Mutating a minibinder against a bacterial RimI-like enzyme

The binder covered a patch of strands and loops on a bacterial ribosomal protein S18 acetylase RimI-like enzyme. This surface included the target's C-terminal tail, the strands and glycine-containing loop beside it, and an acidic turn.

Target sequence: MTIRIRPYASHDWDFLAHIHDRARLDELRLSVGLNAFRTLAQTAQGEGLFDGQLYVAEQDERIVGFIAADEGEITWLYVDPDHYRQGVGRALLRHVLITAKGGMSTSVLDGNDPALQLYLSEGFKIIETREGTLQGLDGVRARGHILARRFSF

The starting design had 77 residues: RRRSRRYRRRLRRLKRRVKAALRRRRGRDVIIFDDGNNVKFVYRGRPYLVLFDDDLTPFQVPYDLLSEEARRRLRRR

Predicted starting complex, target first:
């Protein structure tokens, strides 16, 4: 089973939306609950999905995940729930890290331990844990971890 | 509470290396500030901090992602 990483193309959109709209539910169940759910279509433009680099993962000619990064911040990382624990998230992450210049940072909701462990295993460190606000039905408060990887000279 | 002369020399050298790397990679589009024990820079309108842990390992983070309390603590170090 080979995971291939390539740049996003516009014909990938429906696959990304499908992946996000299922995987985000799993993430929210682990953290702040489902009342915070919004689709990829509702958030992609306003939350910068296309502002930087956007890559997709392919396995057996299927899109199984994607990652977005902009100016030293990973902003989106989602894997198809049917393909969890197959190294897809790590392959996407490593692809972005190979091309990073200097440092990389990201945020992870408290409770999302699978994502947190992935980042820690790839050299990220928790810089701060803080309270924030997520968009949702009641303006849900959430805890998040700010992560940074060591600065590369 | 106070750092040795050797530690302060190492920190200064590492800060210079960080600044050089930032200039090499981002060119004239980066504005760098010396901020005590850290390096602060602005790139394309966004502020960043390069902080050093106790082992003098540098970490880059967008400054606006940090809480006000964390930012205050880093300025005092």
């Amino acid at each position: 089973m080979t995971i291939r990483i390539r740049p996003y193309a516009s014909h990938d959109w429906d696959f990304l939306a499908h992946i996000h709209d299922r995987a985000r539910l799993d993430e929210l169940r682990l953290s702040v609950g489902l009342n915070a759910f919004r689709t990829l279509a509702q958030t992609a433009q306003g939350e910068g999905l296309f502002d930087g680099q956007l890559y997709v993962a392919e396995q057996d000619e299927r899109i199984v995940g994607f990652i977005a990064a902009d100016e030293g911040e990973i902003t989106w990382l989602y894997v198809d729930p049917d393909h969890y624990r197959q190294g897809v998230g790590r392959a996407l992450l490593r692809h972005v890290l190979i091309t990073a210049k200097g440092g990389m940072s990201t945020s992870v909701l408290d409770g999302n331990d699978p994502a947190l462990q992935l980042y820690l295993s790839e050299g990220f460190k928790i810089i701060e844990t803080r309270e924030g606000t997520l968009q949702g039905l009641d303006g849900v408060r959430a805890r998040g971890h700010i992560l940074a990887r060591r600065f590369s000279f | 509470r106070r750092r040795s002369r050797r530690y302060r020399r190492r920190l200064r050298r590492l800060k210079r290396r960080v600044k050089a790397a930032l200039r090499r990679r981002r060119g004239r589009d980066v504005i760098i500030f010396d901020d005590g024990n850290n390096v602060k820079f602005v790139y394309r309108g966004r502020p960043y901090l390069v902080l050093f842990d106790d082992d003098l390992t540098p970490f880059q983070v967008p400054y606006d992602l940090l809480s006000e309390e964390a930012r205050r603590r880093l300025r005092r170090r």

All structures and changes in binding described here came from a computational model's assessment of predicted interfaces, and none was measured. Each mutant was made from, and compared with, the best design up to that point, called the parent. Mutations always refer to the binder.

The first mutant combined R25S, R46N and L66H. In the parent, R25 on the first helix lay against the target's F153 and hydrogen-bonded to the backbone of S152 and F153. R46 formed a salt bridge with target E73, and L66 grazed I127, E128 and R130. The mutant was a poorer predicted binder. S25 touched the target's K101, N46 and H66 found no lasting partners, and binder Q60 gained a hydrogen bond to the backbone of target G103. Binder R76 also came up against the like charge of target R24. The lost arginine contacts may have mattered, but no single mutation could be blamed.

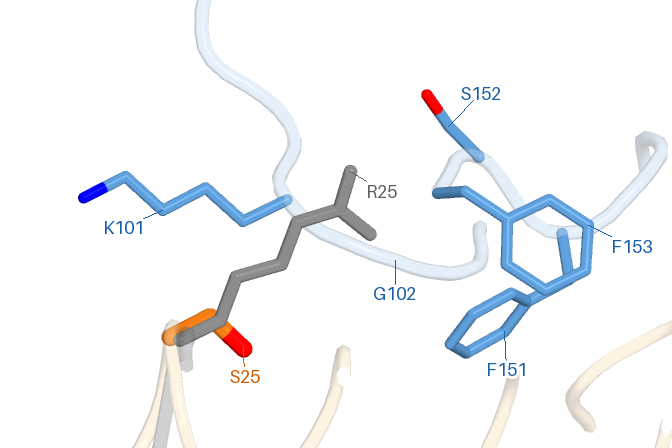
R25S near target K101, G102 and F151 to F153, with the old side chain in gray, the new one in orange and target residues in blue. Each close-up shows one of several predicted models, with close polar atoms joined by dashes; the discussion ignores those that don't recur across predictions.

Q60F altered the fourth strand, where the glutamine rested on target G103 and its backbone hydrogen-bonded to S105. The result was a far poorer predicted binder. It had no reliable placement on the target, so its contacts could not be read. A rigid ring may have been hard to fit beside the glycine loop.

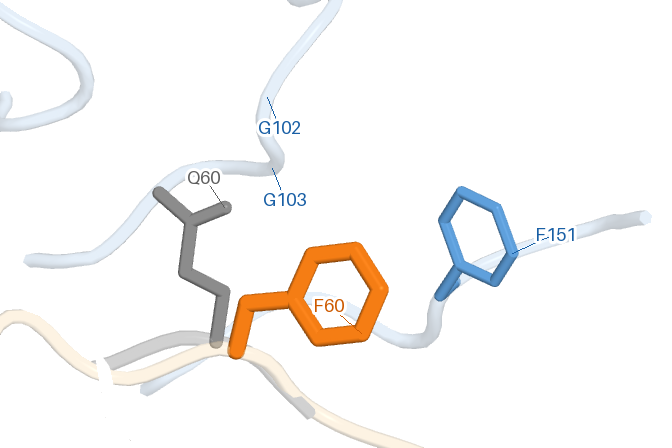
Q60F beside target G102, G103 and F151.

P58D replaced a proline on the same strand that sat against the target's F151 and F153 and shared a backbone hydrogen bond with F151. This mutant, too, was a far poorer predicted binder, and the model could not dock it with confidence. Aspartate probably suited the site badly, since burying a charge between aromatic rings costs it the surrounding water.

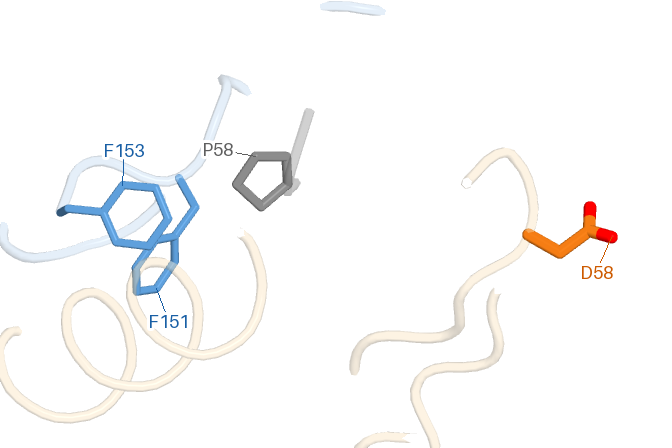
P58D laid onto the parent's pose, with target F151 and F153.

In the second helix, A70Q lengthened a residue that only brushed target E128. It gave a far poorer predicted binder with no dependable binding mode. So faint an original contact did not explain the size of the loss.

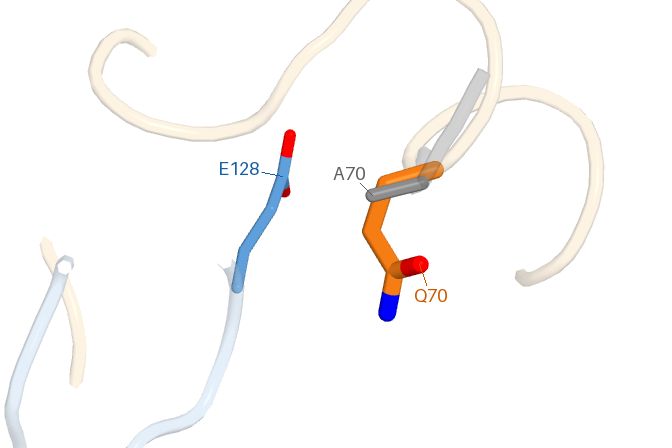
A70Q next to target E128.

F59Y, Q60F and E68S came together. F59 lay across the target's K125, I127 and A148 to R150, Q60 met G103 and S105, and E68 had no stable contact. The combination made a far poorer predicted binder, whose position was uncertain. Q60F alone had done as much, so little could be learned about the other two mutations.

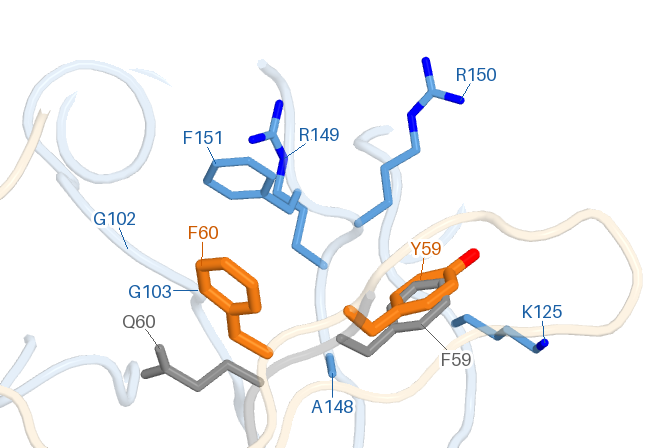
F59Y and Q60F among target G102, G103, K125 and A148 to F151.

D64L changed a loop residue with no persistent hold on the target. The mutant was a poorer predicted binder. L64 made no regular contact either, but binder R46 traded its salt bridge with target E73 for one with D70 and leaned on E71. Any effect was presumably indirect, perhaps through the shape of the binder's loop.

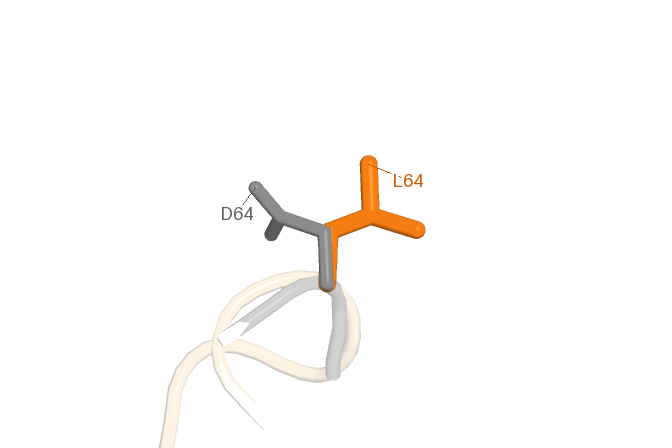
D64L, with no target residue close enough to be drawn.

The next mutant carried R17H, L22I and Y48E. From the first helix, R17 touched target F153 and L22 touched F151, while Y48 on the third strand hydrogen-bonded to the backbone of E71. A far poorer predicted binder resulted, and no trustworthy complex emerged. A glutamate facing the acidic turn could have been repelled, though the helix mutations may also have contributed.

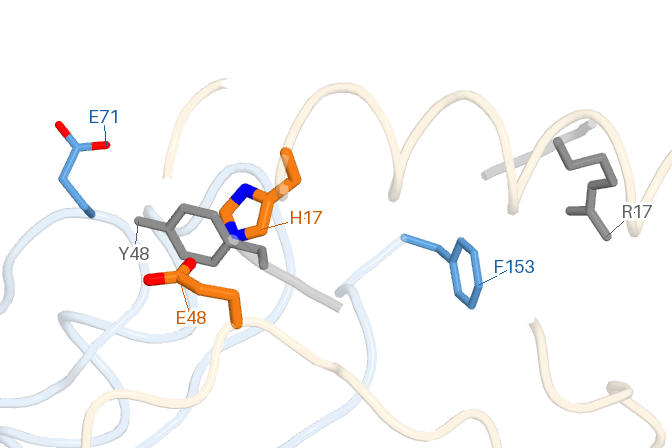
Y48E and R17H with target E71 and F153.

F59L shrank the side chain that spanned the target's K125, I127 and A148 to R150. It was neither a better nor a poorer predicted binder to any clear degree. Leucine kept I127, A148 and R149, and binder Q60 gained a hydrogen bond to the backbone of target G103. A smaller hydrophobic group apparently sufficed here. The parent was retained.

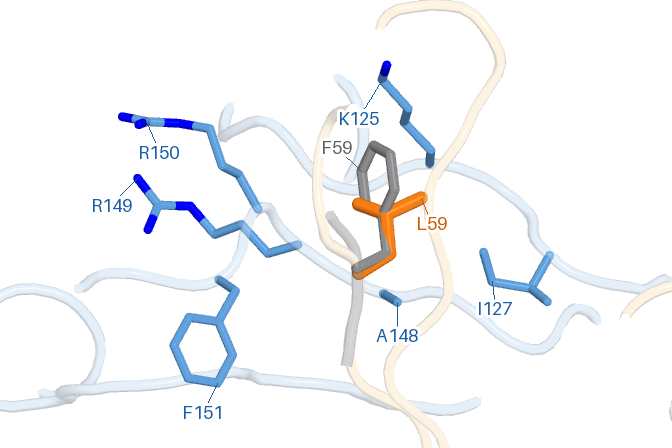
F59L against target K125, I127 and A148 to F151.

Y43R exchanged a second-strand tyrosine that leaned on target E71. Despite the opposite charges of arginine and glutamate, the mutant was a far poorer predicted binder. No convincing placement was found, and the contacts offered no explanation.

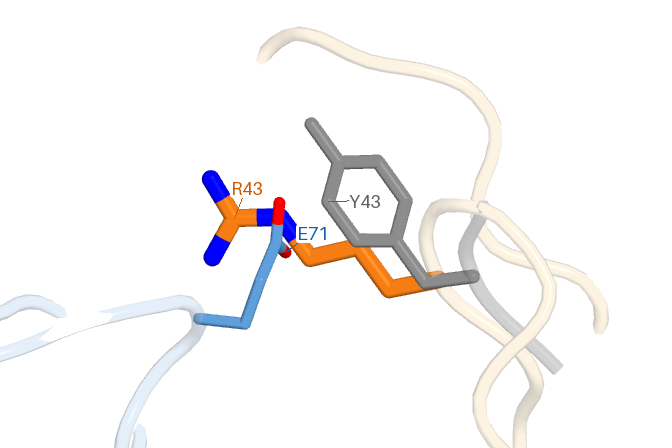
Y43R beside target E71.

L51W enlarged a third-strand residue that touched the target's I127. This was a better predicted binder. Tryptophan stayed on I127, and the binder shifted. Its R26 gained a salt bridge to target E71, while its Q60 and R73 gained hydrogen bonds to the backbone of G103 and I127, respectively. Binder R25 lost its bond to S152 and its side-chain contact with F153, now meeting K101, and Y48 lost its bond to E71. The broad indole probably covered the hydrophobic strand surface more fully and favored the new seating. The L51W mutant became the parent.

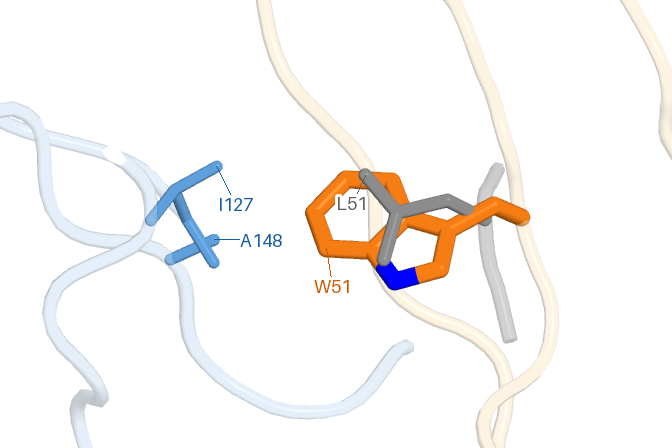
L51W over target I127 and A148.

Q60F was then made in this parent, where the glutamine both touched target G103 and hydrogen-bonded to its backbone. The outcome was a poorer predicted binder. The ring reached G103 and F151 but gave up the hydrogen bond. Binder V18 and L22 lost target F151, although R25 moved onto it from K101, and binder W51 and V61 gained K125 and I127, respectively. As in the starting design, phenylalanine seemed a poor match for the glycine loop, here perhaps also crowding the helix away from F151.

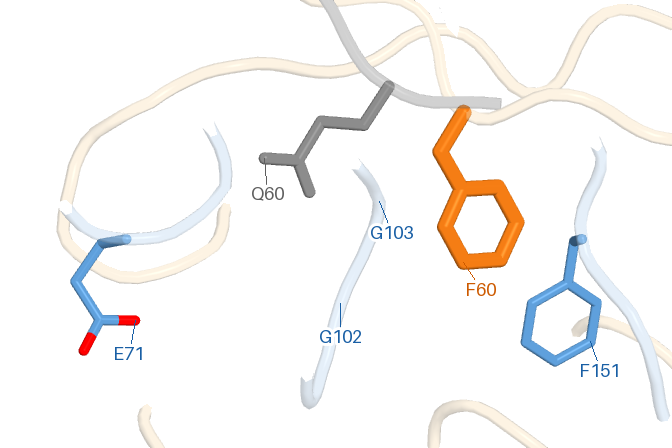
Q60F with target E71, G102, G103 and F151.

R17K, R25F and V61A were introduced together. R17 lay on target F153, R25 touched K101 and hydrogen-bonded to its backbone, and V61 skimmed S105 and I146. The three produced a better predicted binder. K17 kept F153, A61 just reached S105, and F25 nestled among K101, G102, F151 and F153. Binder R26 took up a hydrogen bond to the backbone of target K101, Y48 regained its bond to E71, and W51 extended to A148. Aromatic packing by F25 was a plausible cause, but it was never tested alone. All three mutations passed into the new parent.

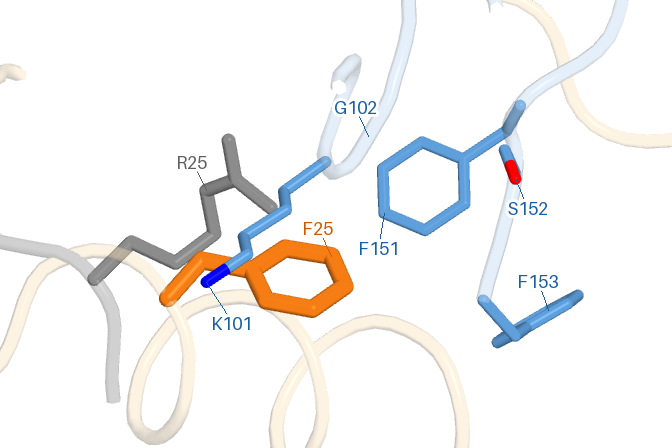
R25F among target K101, G102 and F151 to F153.

R46Q, W51Y and L65Q followed. R46 paired with target E73, W51 covered I127 and A148, and L65 rested on T106 and I146 with its backbone bonded to R130. The mutant was a far poorer predicted binder and could not be placed reliably. Removing a charge pair while making two hydrophobic residues more polar may have weakened several anchors at once.

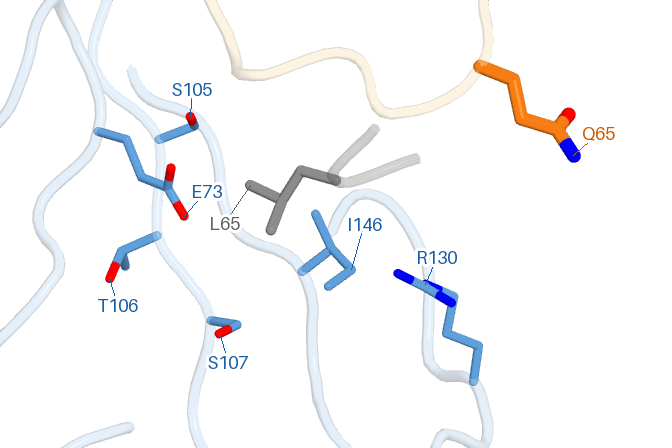
L65Q laid onto the parent's pose, with target E73, S105 to S107, R130 and I146.

Another mutant joined R44L, P58S and Q60Y. R44 had a salt bridge to target E71, P58 met F151 and F153, and Q60 bonded to G103. Together they made a far poorer predicted binder, with no credible docked arrangement. This agreed with the earlier results for a polar residue at 58 and a ring at 60, without separating the effects.

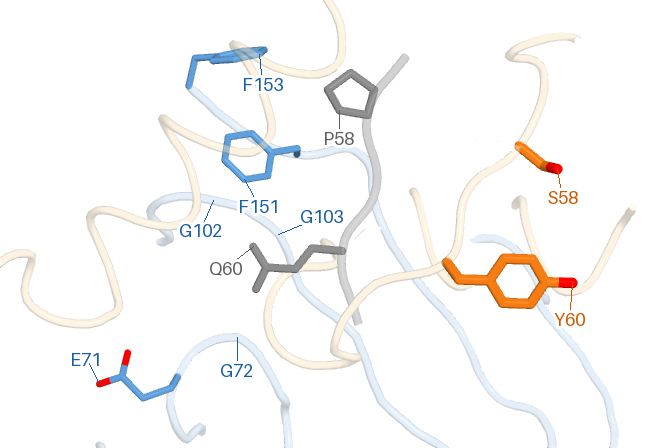
Q60Y and P58S laid onto the parent's pose, with target E71, G72, G102, G103, F151 and F153.

A61W put a large ring where alanine had scarcely reached the target's S105. It proved a far poorer predicted binder. W61 settled on target I127 and A148, binder W51 lost both, and binder Y48 lost its bond to E71. The two tryptophans appeared to compete for one patch.

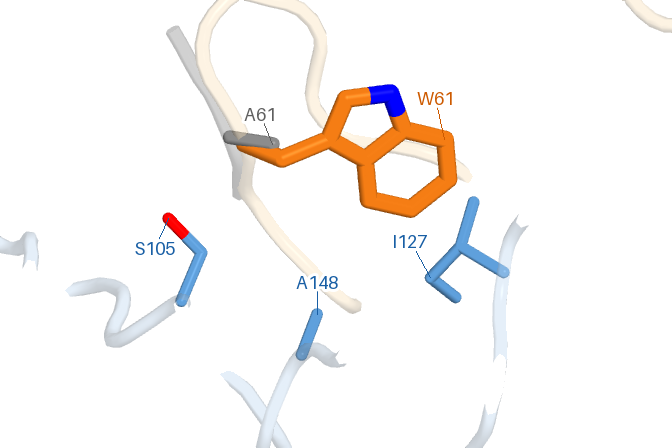
A61W with target S105, I127 and A148.

R44H replaced the loop arginine that was salt-bridged to target E71. As a predicted binder, the mutant was about level with the parent. Histidine lay against E71 and hydrogen-bonded to it, suggesting that a polar contact could substitute for the charge pair. The mutation was not kept.

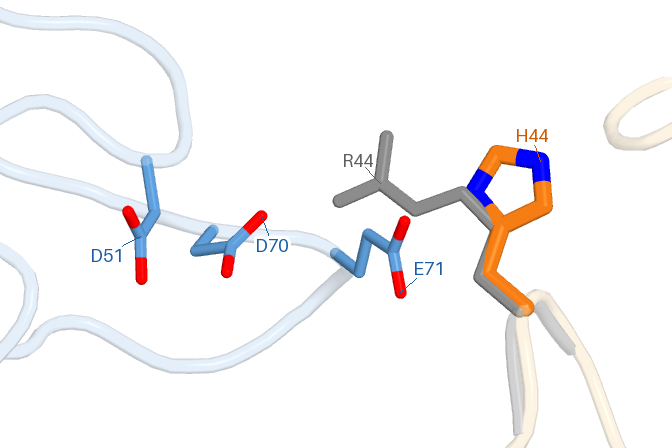
R44H near target D51, D70 and E71.

R1M, Q60V and L66I were combined. R1 had no regular partner, Q60 bonded to target G103, and L66 lightly touched I127, E128 and I146. This was a far poorer predicted binder. M1 stayed free, I66 met target I127, and V60 touched G103 and F151 and made a backbone hydrogen bond with R149. Despite further new contacts from binder R46, Y48 and P62, the bond to G103 was gone, F25 lost target F151, and R26 and Y43 lost E71. Those losses may have outweighed the gains, though they could not be assigned to one mutation.

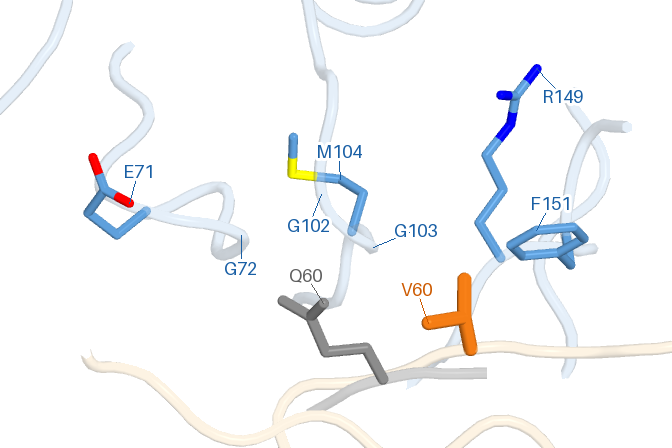
Q60V with target E71, G72, G102 to M104, R149 and F151.

Y43R was made again, in a parent whose tyrosine still leaned on target E71. This time the mutant was about as good a predicted binder as its parent, which remained in place. Arginine kept the contact and added a salt bridge to E71. The contrast with the starting design suggested that the improved interface tolerated this mutation more readily.

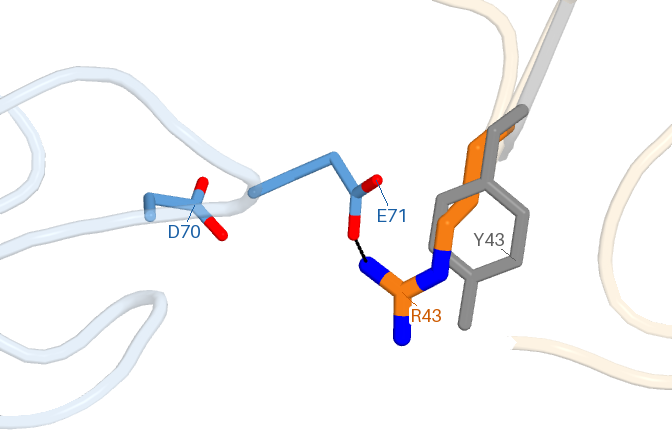
Y43R beside target D70 and E71.

The best design overall carried R17K, R25F, L51W and V61A. It was a far better predicted binder than the start, with a confidently modelled interface.

Final sequence: RRRSRRYRRRLRRLKRKVKAALRRFRGRDVIIFDDGNNVKFVYRGRPYLVWFDDDLTPFQAPYDLLSEEARRRLRRR

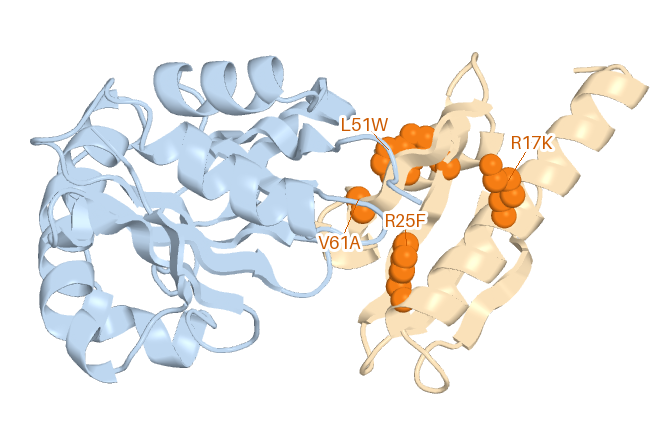
The final complex, with the target in pale blue, the binder in pale orange and side chains that differ from the start as orange spheres.

The predictions favored a binder that enclosed the target's F151 and F153 with nonpolar side chains, here V18, A21, L22, F25 and P58. On the neighboring strands they favored tryptophan at binder position 51 over target I127 and A148, phenylalanine or leucine at 59, and a small residue at 61. Glutamine at binder position 60, bonded to the backbone of target G103, fared better than every replacement tried. At the acidic turn, the best design set R26, R44 and R46 against target E71 and E73, with histidine tolerated at 44. The predictions disfavored aspartate at 58, phenylalanine at 60 and a second tryptophan at 61. They also argued for caution with binder D64 and A70, where mutations lowered predicted binding although the original residues made little or no contact.